Nanobody variants against a Nocardioides carrier domain-containing protein

The target is a carrier domain-containing protein from Nocardioides, possibly a single domain of it.

Target sequence: MESLVDVMRVVVEPAVRAVLTDRELTSMHLTRDQLGGYSLSLVAVGETFQDWVVQDGVPHLTLADWRERLRSNLVDFVAESGFGWGQDREHGPLG

Starting nanobody sequence: EVQLVESGGGVVQPGGSLRLSCAASGFTRFSSEMYWYRQAAGIERELIASITRRGYTMYVDSVKGRFTISRDNSENTMYLQMNSLRAEDTGLYYCAKREPGNFPPSISGLSGFAVWGQGTLVTVSS

The two are predicted to dock like this:
Amino acid sequence: MESLVDVMRVVVEPAVRAVLTDRELTSMHLTRDQLGGYSLSLVAVGETFQDWVVQDGVPHLTLADWRERLRSNLVDFVAESGFGWGQDREHGPLG
Amino acid sequence: EVQLVESGGGVVQPGGSLRLSCAASGFTRFSSEMYWYRQAAGIERELIASITRRGYTMYVDSVKGRFTISRDNSENTMYLQMNSLRAEDTGLYYCAKREPGNFPPSISGLSGFAVWGQGTLVTVSS
């Protein structure tokens, strides 16, 4: 089972910084949930994103797999948000 | 208003193949992560595969190497290619689509947010 510090450093921070700027990110919370995994909740420019990360019981996935899934879901979140509507942030916050 | 309809289920012998389809209709926002779940008689529903909008896939160990999830965003359709089928693969197969911005469905599908199809039956019998 991965520590909260490792999940934050290897999964969450890299994925979030690949998609959102510091100015856009209002808050971010990573907590250990009752299912034995981690839950991420963040707010960017008034819009909330929630996801499960590093879940126990999911097949043996690496932290890099979880990071790439989270990054992909954040790209979709931004594209559907009011602040980033229609933007494709696959290659970073500017495009 | 988003509706999911599975198809492609049927009866097949062990070692056989089936291809399931999940057609999505209706639209409120971009498509997001989609999933295949299955449920055998007397067992809780279980996640078997997922795919993000951009094509990143994940599989549970019991199907990895035998099943392939894919999607065609231009046709708003997701697929599950099932090869080397076994008797234990018998069950009702559901597709599901994540609600944007909310928690995805859990491994059992009992919590989280998704749109669900009605299921398509796969029977593997000798």
């Amino acid at each position: 089972m991965e520590s909260l510090v490792d999940v934050m450093r290897v999964v969450v921070e890299p994925a979030v910084r690949a998609v959102l700027t510091d100015r856009e990110l209002t808050s971010m919370h990573l907590t250990r949930d009752q299912l034995g995994g981690y839950s991420l909740s963040l707010v960017a420019v008034g819009e909330t994103f929630q996801d499960w990360v590093v879940q126990d019981g999911v097949p043996h996935l690496t932290l890099a797999d979880w990071r790439e899934r989270l990054r992909s879901n954040l790209v979709d979140f931004v594209a559907e948000s009011g602040f980033g509507w229609g933007q494709d942030r696959e290659h970073g916050p500017l495009g | 208003e988003v509706q999911l309809v599975e198809s492609g289920g049927g009866v097949v012998q062990p070692g056989g193949s089936l291809r399931l389809s999940c057609a999505a209709s209706g639209f409120t926002r971009f498509s997001s992560e989609m999933y295949w779940y299955r449920q055998a008689a007397g067992i809780e529903r279980e996640l078997i595969a997922s795919i993000t909008r951009r094509g990143y896939t994940m599989y549970v160990d019991s199907v990895k190497g035998r099943f392939t999830i894919s999607r065609d965003n231009s046709e708003n359709t997701m697929y599950l290619q099932m090869n080397s089928l076994r008797a234990e693969d018998t069950g009702l197969y559901y597709c599901a689509k994540r609600e944007p911005g909310n928690f995805p469905p859990s491994i059992s599908g009992l919590s989280g947010f998704a749109v669900w199809g009605q299921g398509t039956l796969v029977t593997v019998s000798s």

All structures and effects described here come from comparing computed models of the complex, and none has been measured.

How does the starting design respond to R98Q+G101A+I107V, all in CDR3? The variant is predicted to impair binding, so the start remains the running best. Binder Arg98 forms a salt bridge with target Asp51 and a hydrogen bond to the backbone of target Gln50, whereas Gln98 has no lasting contact. Ala101 rests against target Gln50 without glycine's backbone hydrogen bond, and Val107 leaves target Gly57 and Val58. The nanobody also shifts, perhaps because its polar anchors are gone.

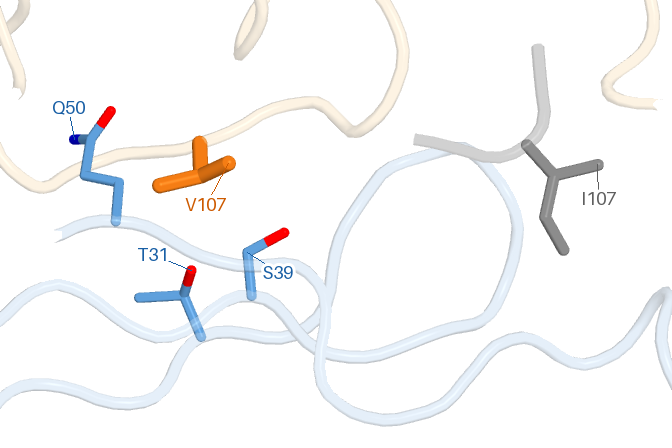
I107V near target Thr31, Ser39 and Gln50, with the old binder laid onto the new pose, the old side chain gray, the new one orange and target residues blue. Each close-up shows one of several predicted models, with close polar atoms joined by dashes; the discussion ignores those that don't recur across predictions.

What does P100R+F103L do in CDR3? It is predicted to improve binding and becomes the running best. Binder Pro100 only packs against target Glu80, while Arg100 forms a salt bridge with target Glu47, lies against target Phe77 and Glu80, and hydrogen-bonds to their backbones. Leu103 keeps phenylalanine's contacts with target Gln50, Asp51 and Trp52, losing Ser39. A long, positive side chain plausibly suits the acidic patch by position 100, though neither substitution is tested alone.

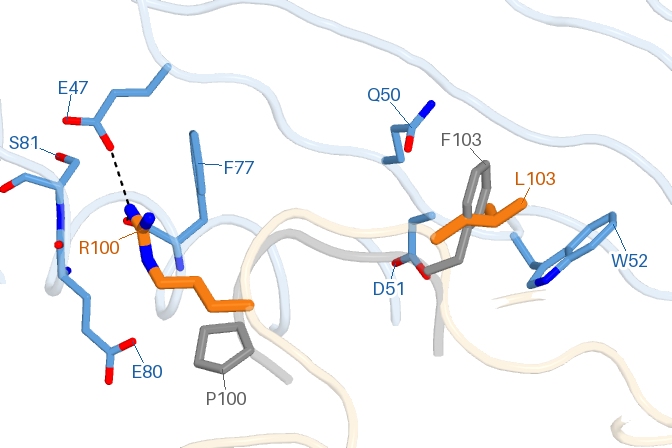
P100R and F103L with target Glu47, Gln50, Asp51, Trp52, Phe77 and Glu80.

How does S31G+R53F+R54T fare on this new background? It is predicted to be tolerated, with no gain, and is not kept. In CDR1, Gly31 loses serine's hydrogen bond to target Glu80. In CDR2, Phe53 still packs against target Asp76 but has no salt bridge. Thr54 exchanges arginine's salt bridges with target Asp76, Asp88 and Glu90 for a hydrogen bond to target Ser72. The contacts do not explain why these losses cost so little.

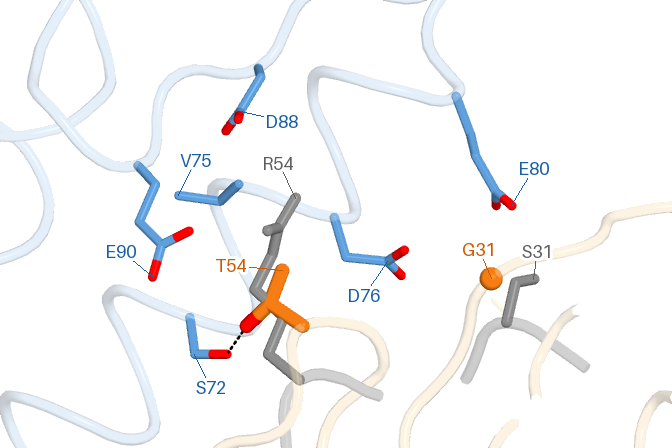
S31G and R54T with target Ser72, Asp76, Glu80, Asp88 and Glu90.

What follows from R54T+L103P+P104L? The combination is predicted to be damaging. Binder Thr54 again replaces salt bridges with a hydrogen bond to target Ser72, and binder Thr52 loses its own hold on that serine. Pro103 only grazes target Gln50, where leucine covered the strand through Trp52. Leu104 keeps proline's packing but not its backbone hydrogen bond to target Trp52, suggesting a poorer fit of CDR3 along the strand.

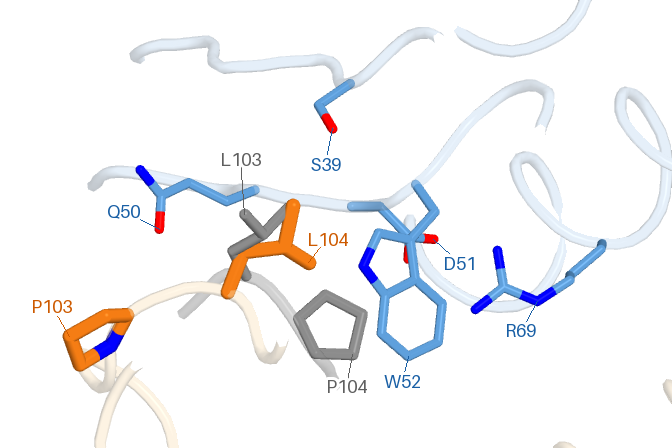
L103P and P104L beside target Gln50, Asp51 and Trp52.

What is the effect of E33H+R100M, in CDR1 and CDR3? It is predicted to impair binding severely. In the running best, binder Glu33 forms a salt bridge with target Arg69 and a hydrogen bond with target Asn73, while Arg100 pairs with target Glu47. The variant cannot be placed reliably on the target, possibly because both charge pairs are removed at once.

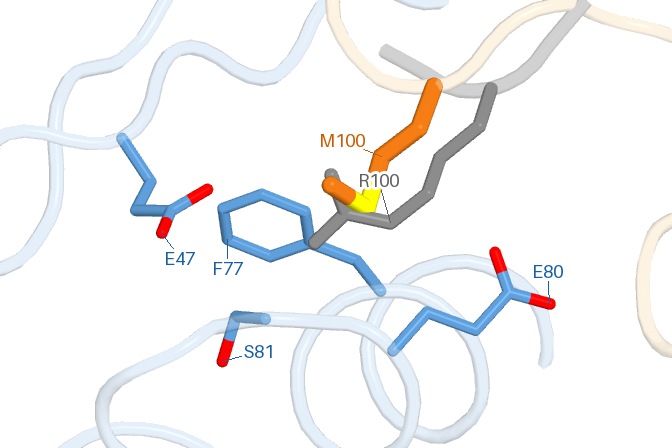
R100M with target Glu47, Phe77, Glu80 and Ser81.

How does R54G+P104Q compare with the running best? This pair is predicted to be very damaging, and its position on the target is uncertain. Glycine removes the binder arginine that reaches target Val75, Asp76, Asp88 and Glu90. Glutamine replaces a proline seated against target Asp51 and Trp52. Both substitutions also allow more backbone motion, which may loosen CDR2 and CDR3 together.

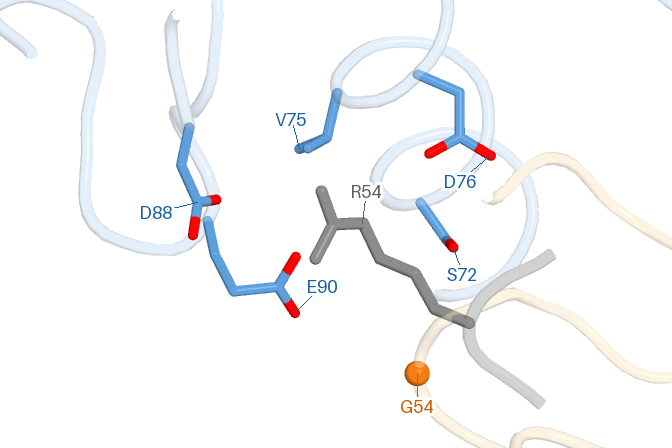
R54G with target Val75, Asp76, Asp88 and Glu90.

What happens with R29K+Y56R, in CDR1 and CDR2? Binding is predicted to be impaired. Binder Lys29 fails to keep arginine's salt bridge with target Glu80. Tyr56 lies along target Asp65, Glu68 and Arg69 and hydrogen-bonds to Asp65, whereas Arg56 retains only Glu68 and approaches target Arg71. This helix carries both kinds of charge, so a neutral ring may suit it better than a cation.

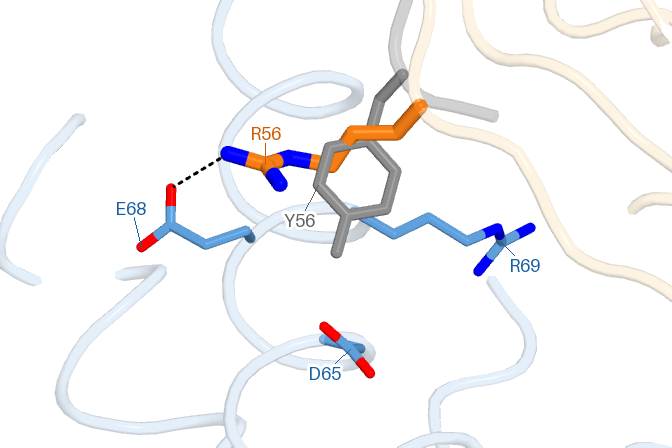
Y56R beside target Asp65, Glu68 and Arg69.

How does CDR3 take P104A+I107P? The pair is predicted to be tolerated, leaving the running best unchanged. Binder Ala104 loses proline's packing but preserves the backbone hydrogen bond to target Trp52. Pro107 leans on target Gln55, replacing isoleucine's backbone bond to that residue and its contacts with target Gly57 and Val58. New packing elsewhere, including binder Arg98 against target Asp51, may compensate.

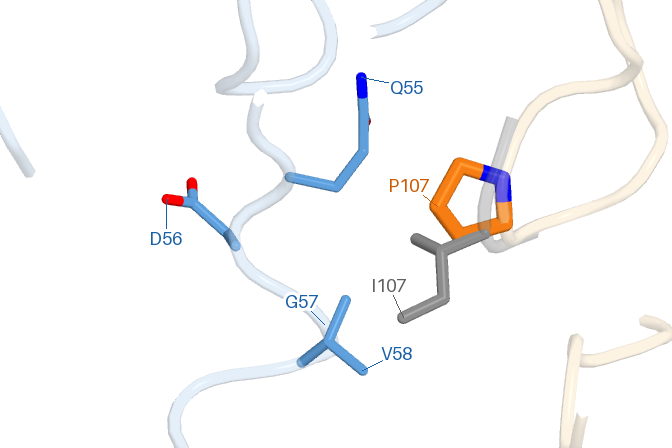
I107P with target Gln55, Asp56, Gly57 and Val58.

And what of R54T+P104A? This variant is predicted to impair binding. Binder Ala104 behaves as before, but Thr54 merely brushes target Ser72 and Glu90, with none of arginine's salt bridges. Each substitution has appeared in a tolerated variant, so their cost seems to depend on what accompanies them.

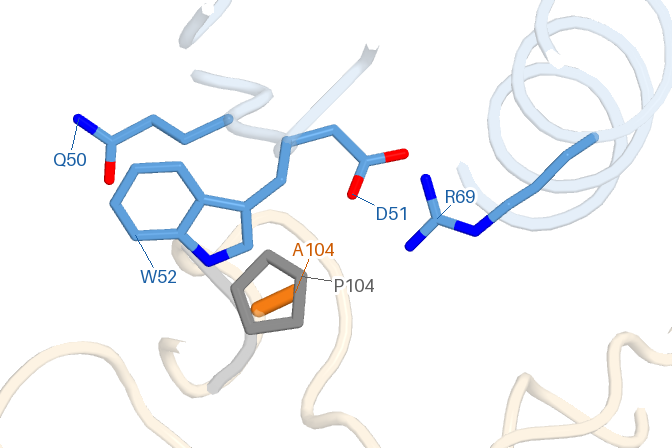
P104A with target Gln50, Asp51, Trp52 and Arg69.

Where does R29K+R53L stand? It is predicted to leave binding about the same and is not carried forward. Binder Lys29 gives up the salt bridge with target Glu80, and Leu53 the one with target Asp76. Leucine still packs against that aspartate and adds a backbone hydrogen bond, which suggests that position 53 can work without a charge.

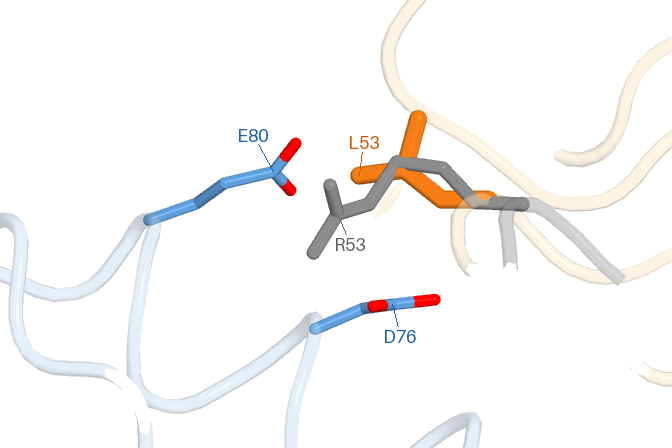
R53L beside target Asp76 and Glu80.

What does R29L+P104K do? It is predicted to be highly damaging, and no dependable model of the complex emerges. Binder Leu29 cannot pair with target Glu80, although tolerated variants also lose that salt bridge. Lys104 puts a long, charged chain where compact proline meets target Asp51 and Trp52. A poor fit there is plausible but unproven.

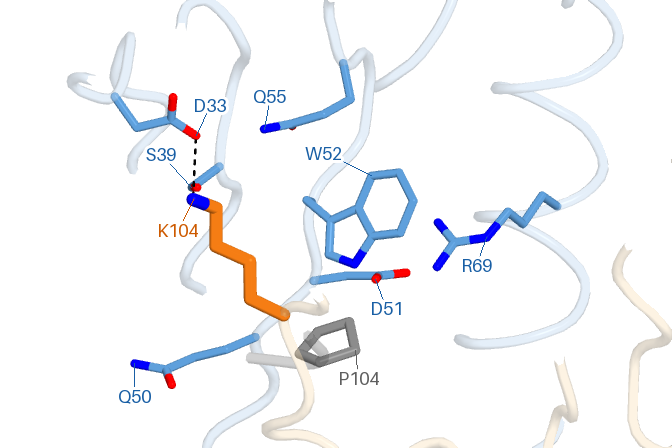
P104K with target Gln50, Asp51, Trp52 and Arg69.

What comes of S31R+G101Q? The substitutions are predicted to impair binding greatly, with the arrangement of the complex left unresolved. In the running best, binder Ser31 hydrogen-bonds to target Glu80, and Gly101 bonds backbone to backbone with target Gln50. Both replacements are much larger, and bulk at position 101 may keep CDR3 from approaching the target strand.

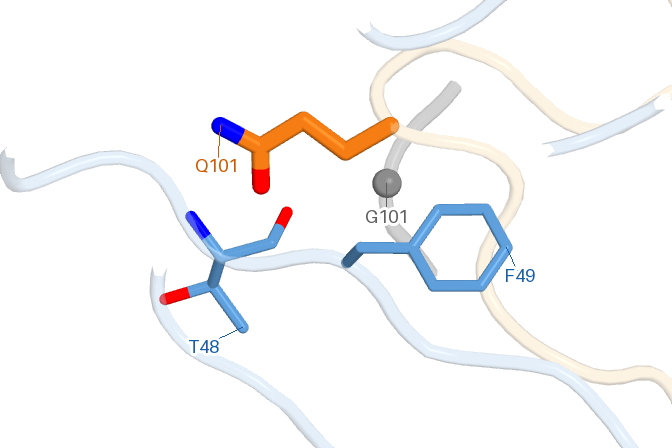
G101Q near target Thr48 and Phe49.

How does E33S+G101H fare? It is predicted to be strongly damaging. Binder Ser33 scarcely reaches target Arg69 and Asn73, losing glutamate's salt bridge and hydrogen bond. His101 skims target Thr48, Phe49 and Gln50 without glycine's backbone bond. One side chain appears too short for its partners and the other too bulky for its site, though their effects cannot be separated.

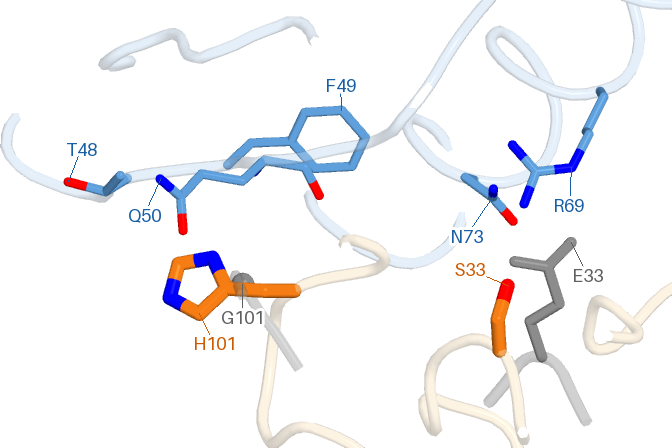
E33S and G101H with target Thr48, Phe49, Gln50, Arg69 and Asn73.

What is the result of R54T+R100P? The pair is predicted to impair binding. Binder Thr54 makes only glancing contact with target Ser72 and Glu90. Restoring Pro100 keeps packing against target Glu80 but removes the salt bridge to target Glu47 and the hydrogen bonds to the target backbone. Two acidic patches lose their arginine partners, a likely reason for the decline.

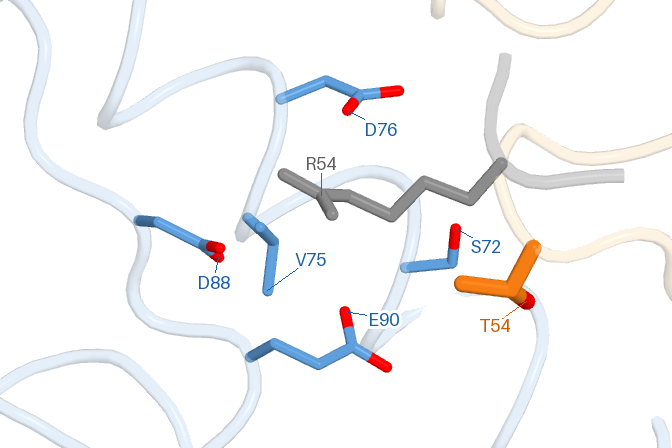
R54T with target Ser72, Asp76, Asp88 and Glu90.

How does R100Y+P104I+P105L, all in CDR3, compare? The variant is predicted to be damaging. Binder Tyr100 finds no stable partner where arginine engaged target Glu47, Phe77 and Glu80. Ile104 still packs against target Trp52 but loses the backbone bond, and position 105 hardly meets the target with either residue. Size alone seems not to replace arginine's charge and hydrogen bonding.

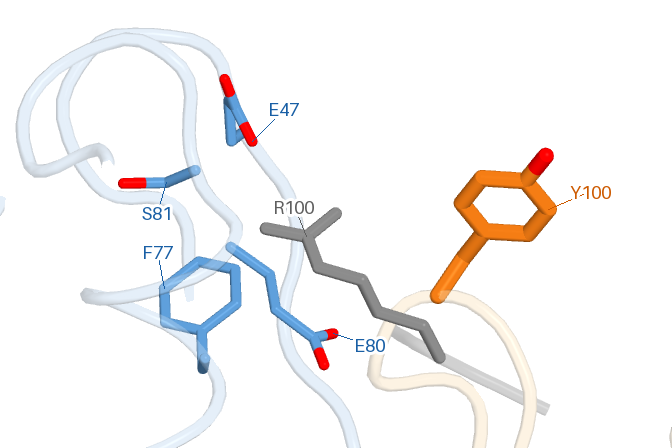
R100Y with target Glu47, Phe77, Glu80 and Ser81.

What happens when CDR1 carries S31L+E33M? Binding is predicted to be severely impaired, and the nanobody has no reliable placement. These hydrophobic side chains cannot reproduce the hydrogen bond from binder Ser31 to target Glu80, or the links from Glu33 to target Arg69 and Asn73. Every variant so far that replaces Glu33 fares far worse, which points to its importance without isolating it.

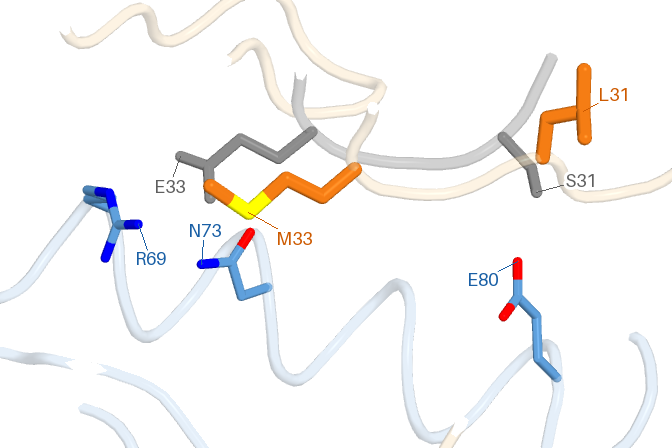
S31L and E33M with target Arg69, Asn73 and Glu80.

What does R53F+Y56W do in CDR2? It is predicted to be advantageous and becomes the running best. Binder Phe53 stays packed against target Asp76, trading the salt bridge for a backbone hydrogen bond. Trp56 covers target Asp65, Glu68 and Arg69 without tyrosine's hydrogen bonds. Binder Ser31 gains contacts with target Asp76 and Glu80, while Gly101 loses its bond to target Gln50. The broad rings may fit the helix well enough to outweigh the lost polar contacts.

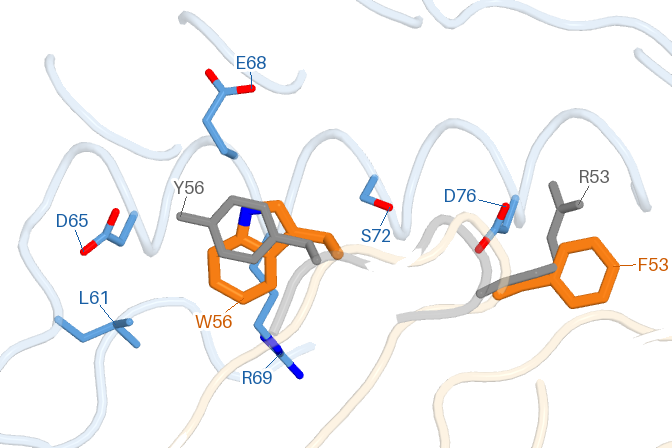
R53F and Y56W with target Asp65, Glu68, Arg69, Ser72 and Asp76.

How does this running best respond to R29Y+P105V? The pair is predicted to impair binding sharply. Binder Arg29, now only loosely touching target Glu80, gives way to a tyrosine against target Trp85, and Val105 stays as peripheral as proline. These local contacts hardly explain the drop. The cause may be indirect, since binder Arg100 loses its bond to the backbone of target Phe77 and Pro104 its packing against target Asp51.

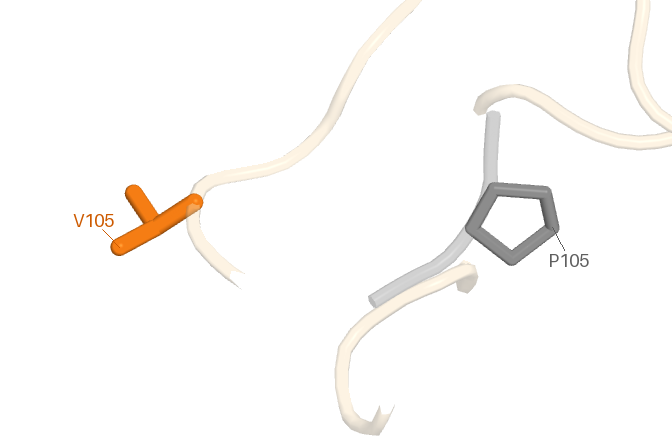
P105V, with the old binder laid onto the new pose and no target residue close enough to draw.

What is the effect of F30I+S32G+S106N, in CDR1 and CDR3? It is predicted to improve binding and is carried forward. Binder Ile30 gives up phenylalanine's contact with target Glu80, Gly32 just reaches target Asp76, and Asn106 packs against target Trp52 as serine did. These contacts offer no clear explanation. Binder Ser31 loses its recently added contacts, but Gly101 regains the backbone bond to target Gln50, so the loops may settle more favorably.

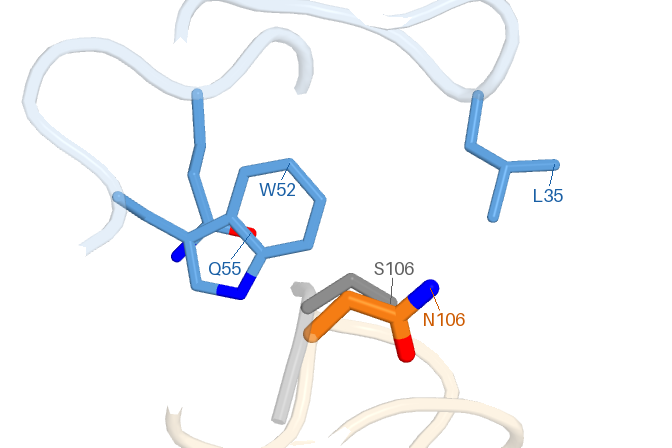
S106N with target Leu35, Trp52 and Gln55.

The best design overall carries F30I+S32G+R53F+Y56W+P100R+F103L+S106N. Its interface is modelled with confidence, and it is predicted to bind far better than the start.

Final nanobody sequence: EVQLVESGGGVVQPGGSLRLSCAASGFTRISGEMYWYRQAAGIERELIASITFRGWTMYVDSVKGRFTISRDNSENTMYLQMNSLRAEDTGLYYCAKRERGNLPPNISGLSGFAVWGQGTLVTVSS

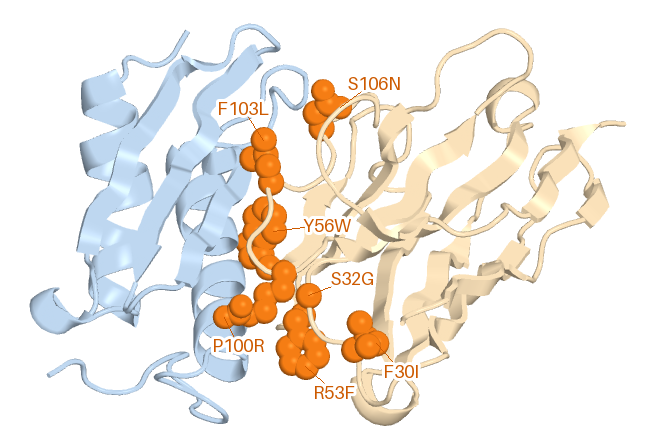
The whole final complex, with the target pale blue, the binder pale orange and side chains that differ from the start as orange spheres.

The predictions favor a binder that lays CDR3 along the target strand from Glu47 to Trp52, with CDR1 and CDR2 against the target helix from Asp65 to Glu80. Because substitutions always come in groups, the preference at each position is an inference. Matched charges appear central: binder Arg100 with target Glu47 and Glu80, binder Arg98 with target Asp51, and binder Glu33 with target Arg69. Binder Arg54, facing target Asp88, is usually worth keeping, although one variant tolerates threonine there.

Along the strand, the models favor a binder with glycine at 101, leucine at 103 and a compact residue at 104, preferably proline. Against the helix they favor a small residue at 31 and rings at 53 and 56, with leucine also tolerated at 53. They disfavor removing the binder's charges at 33, 98 or 100, adding bulk at 31, 101 or 104, and placing arginine at 56 near target Arg71. Even lightly contacting binder positions such as 29 and 105 call for care, since changing them together is predicted to be very damaging.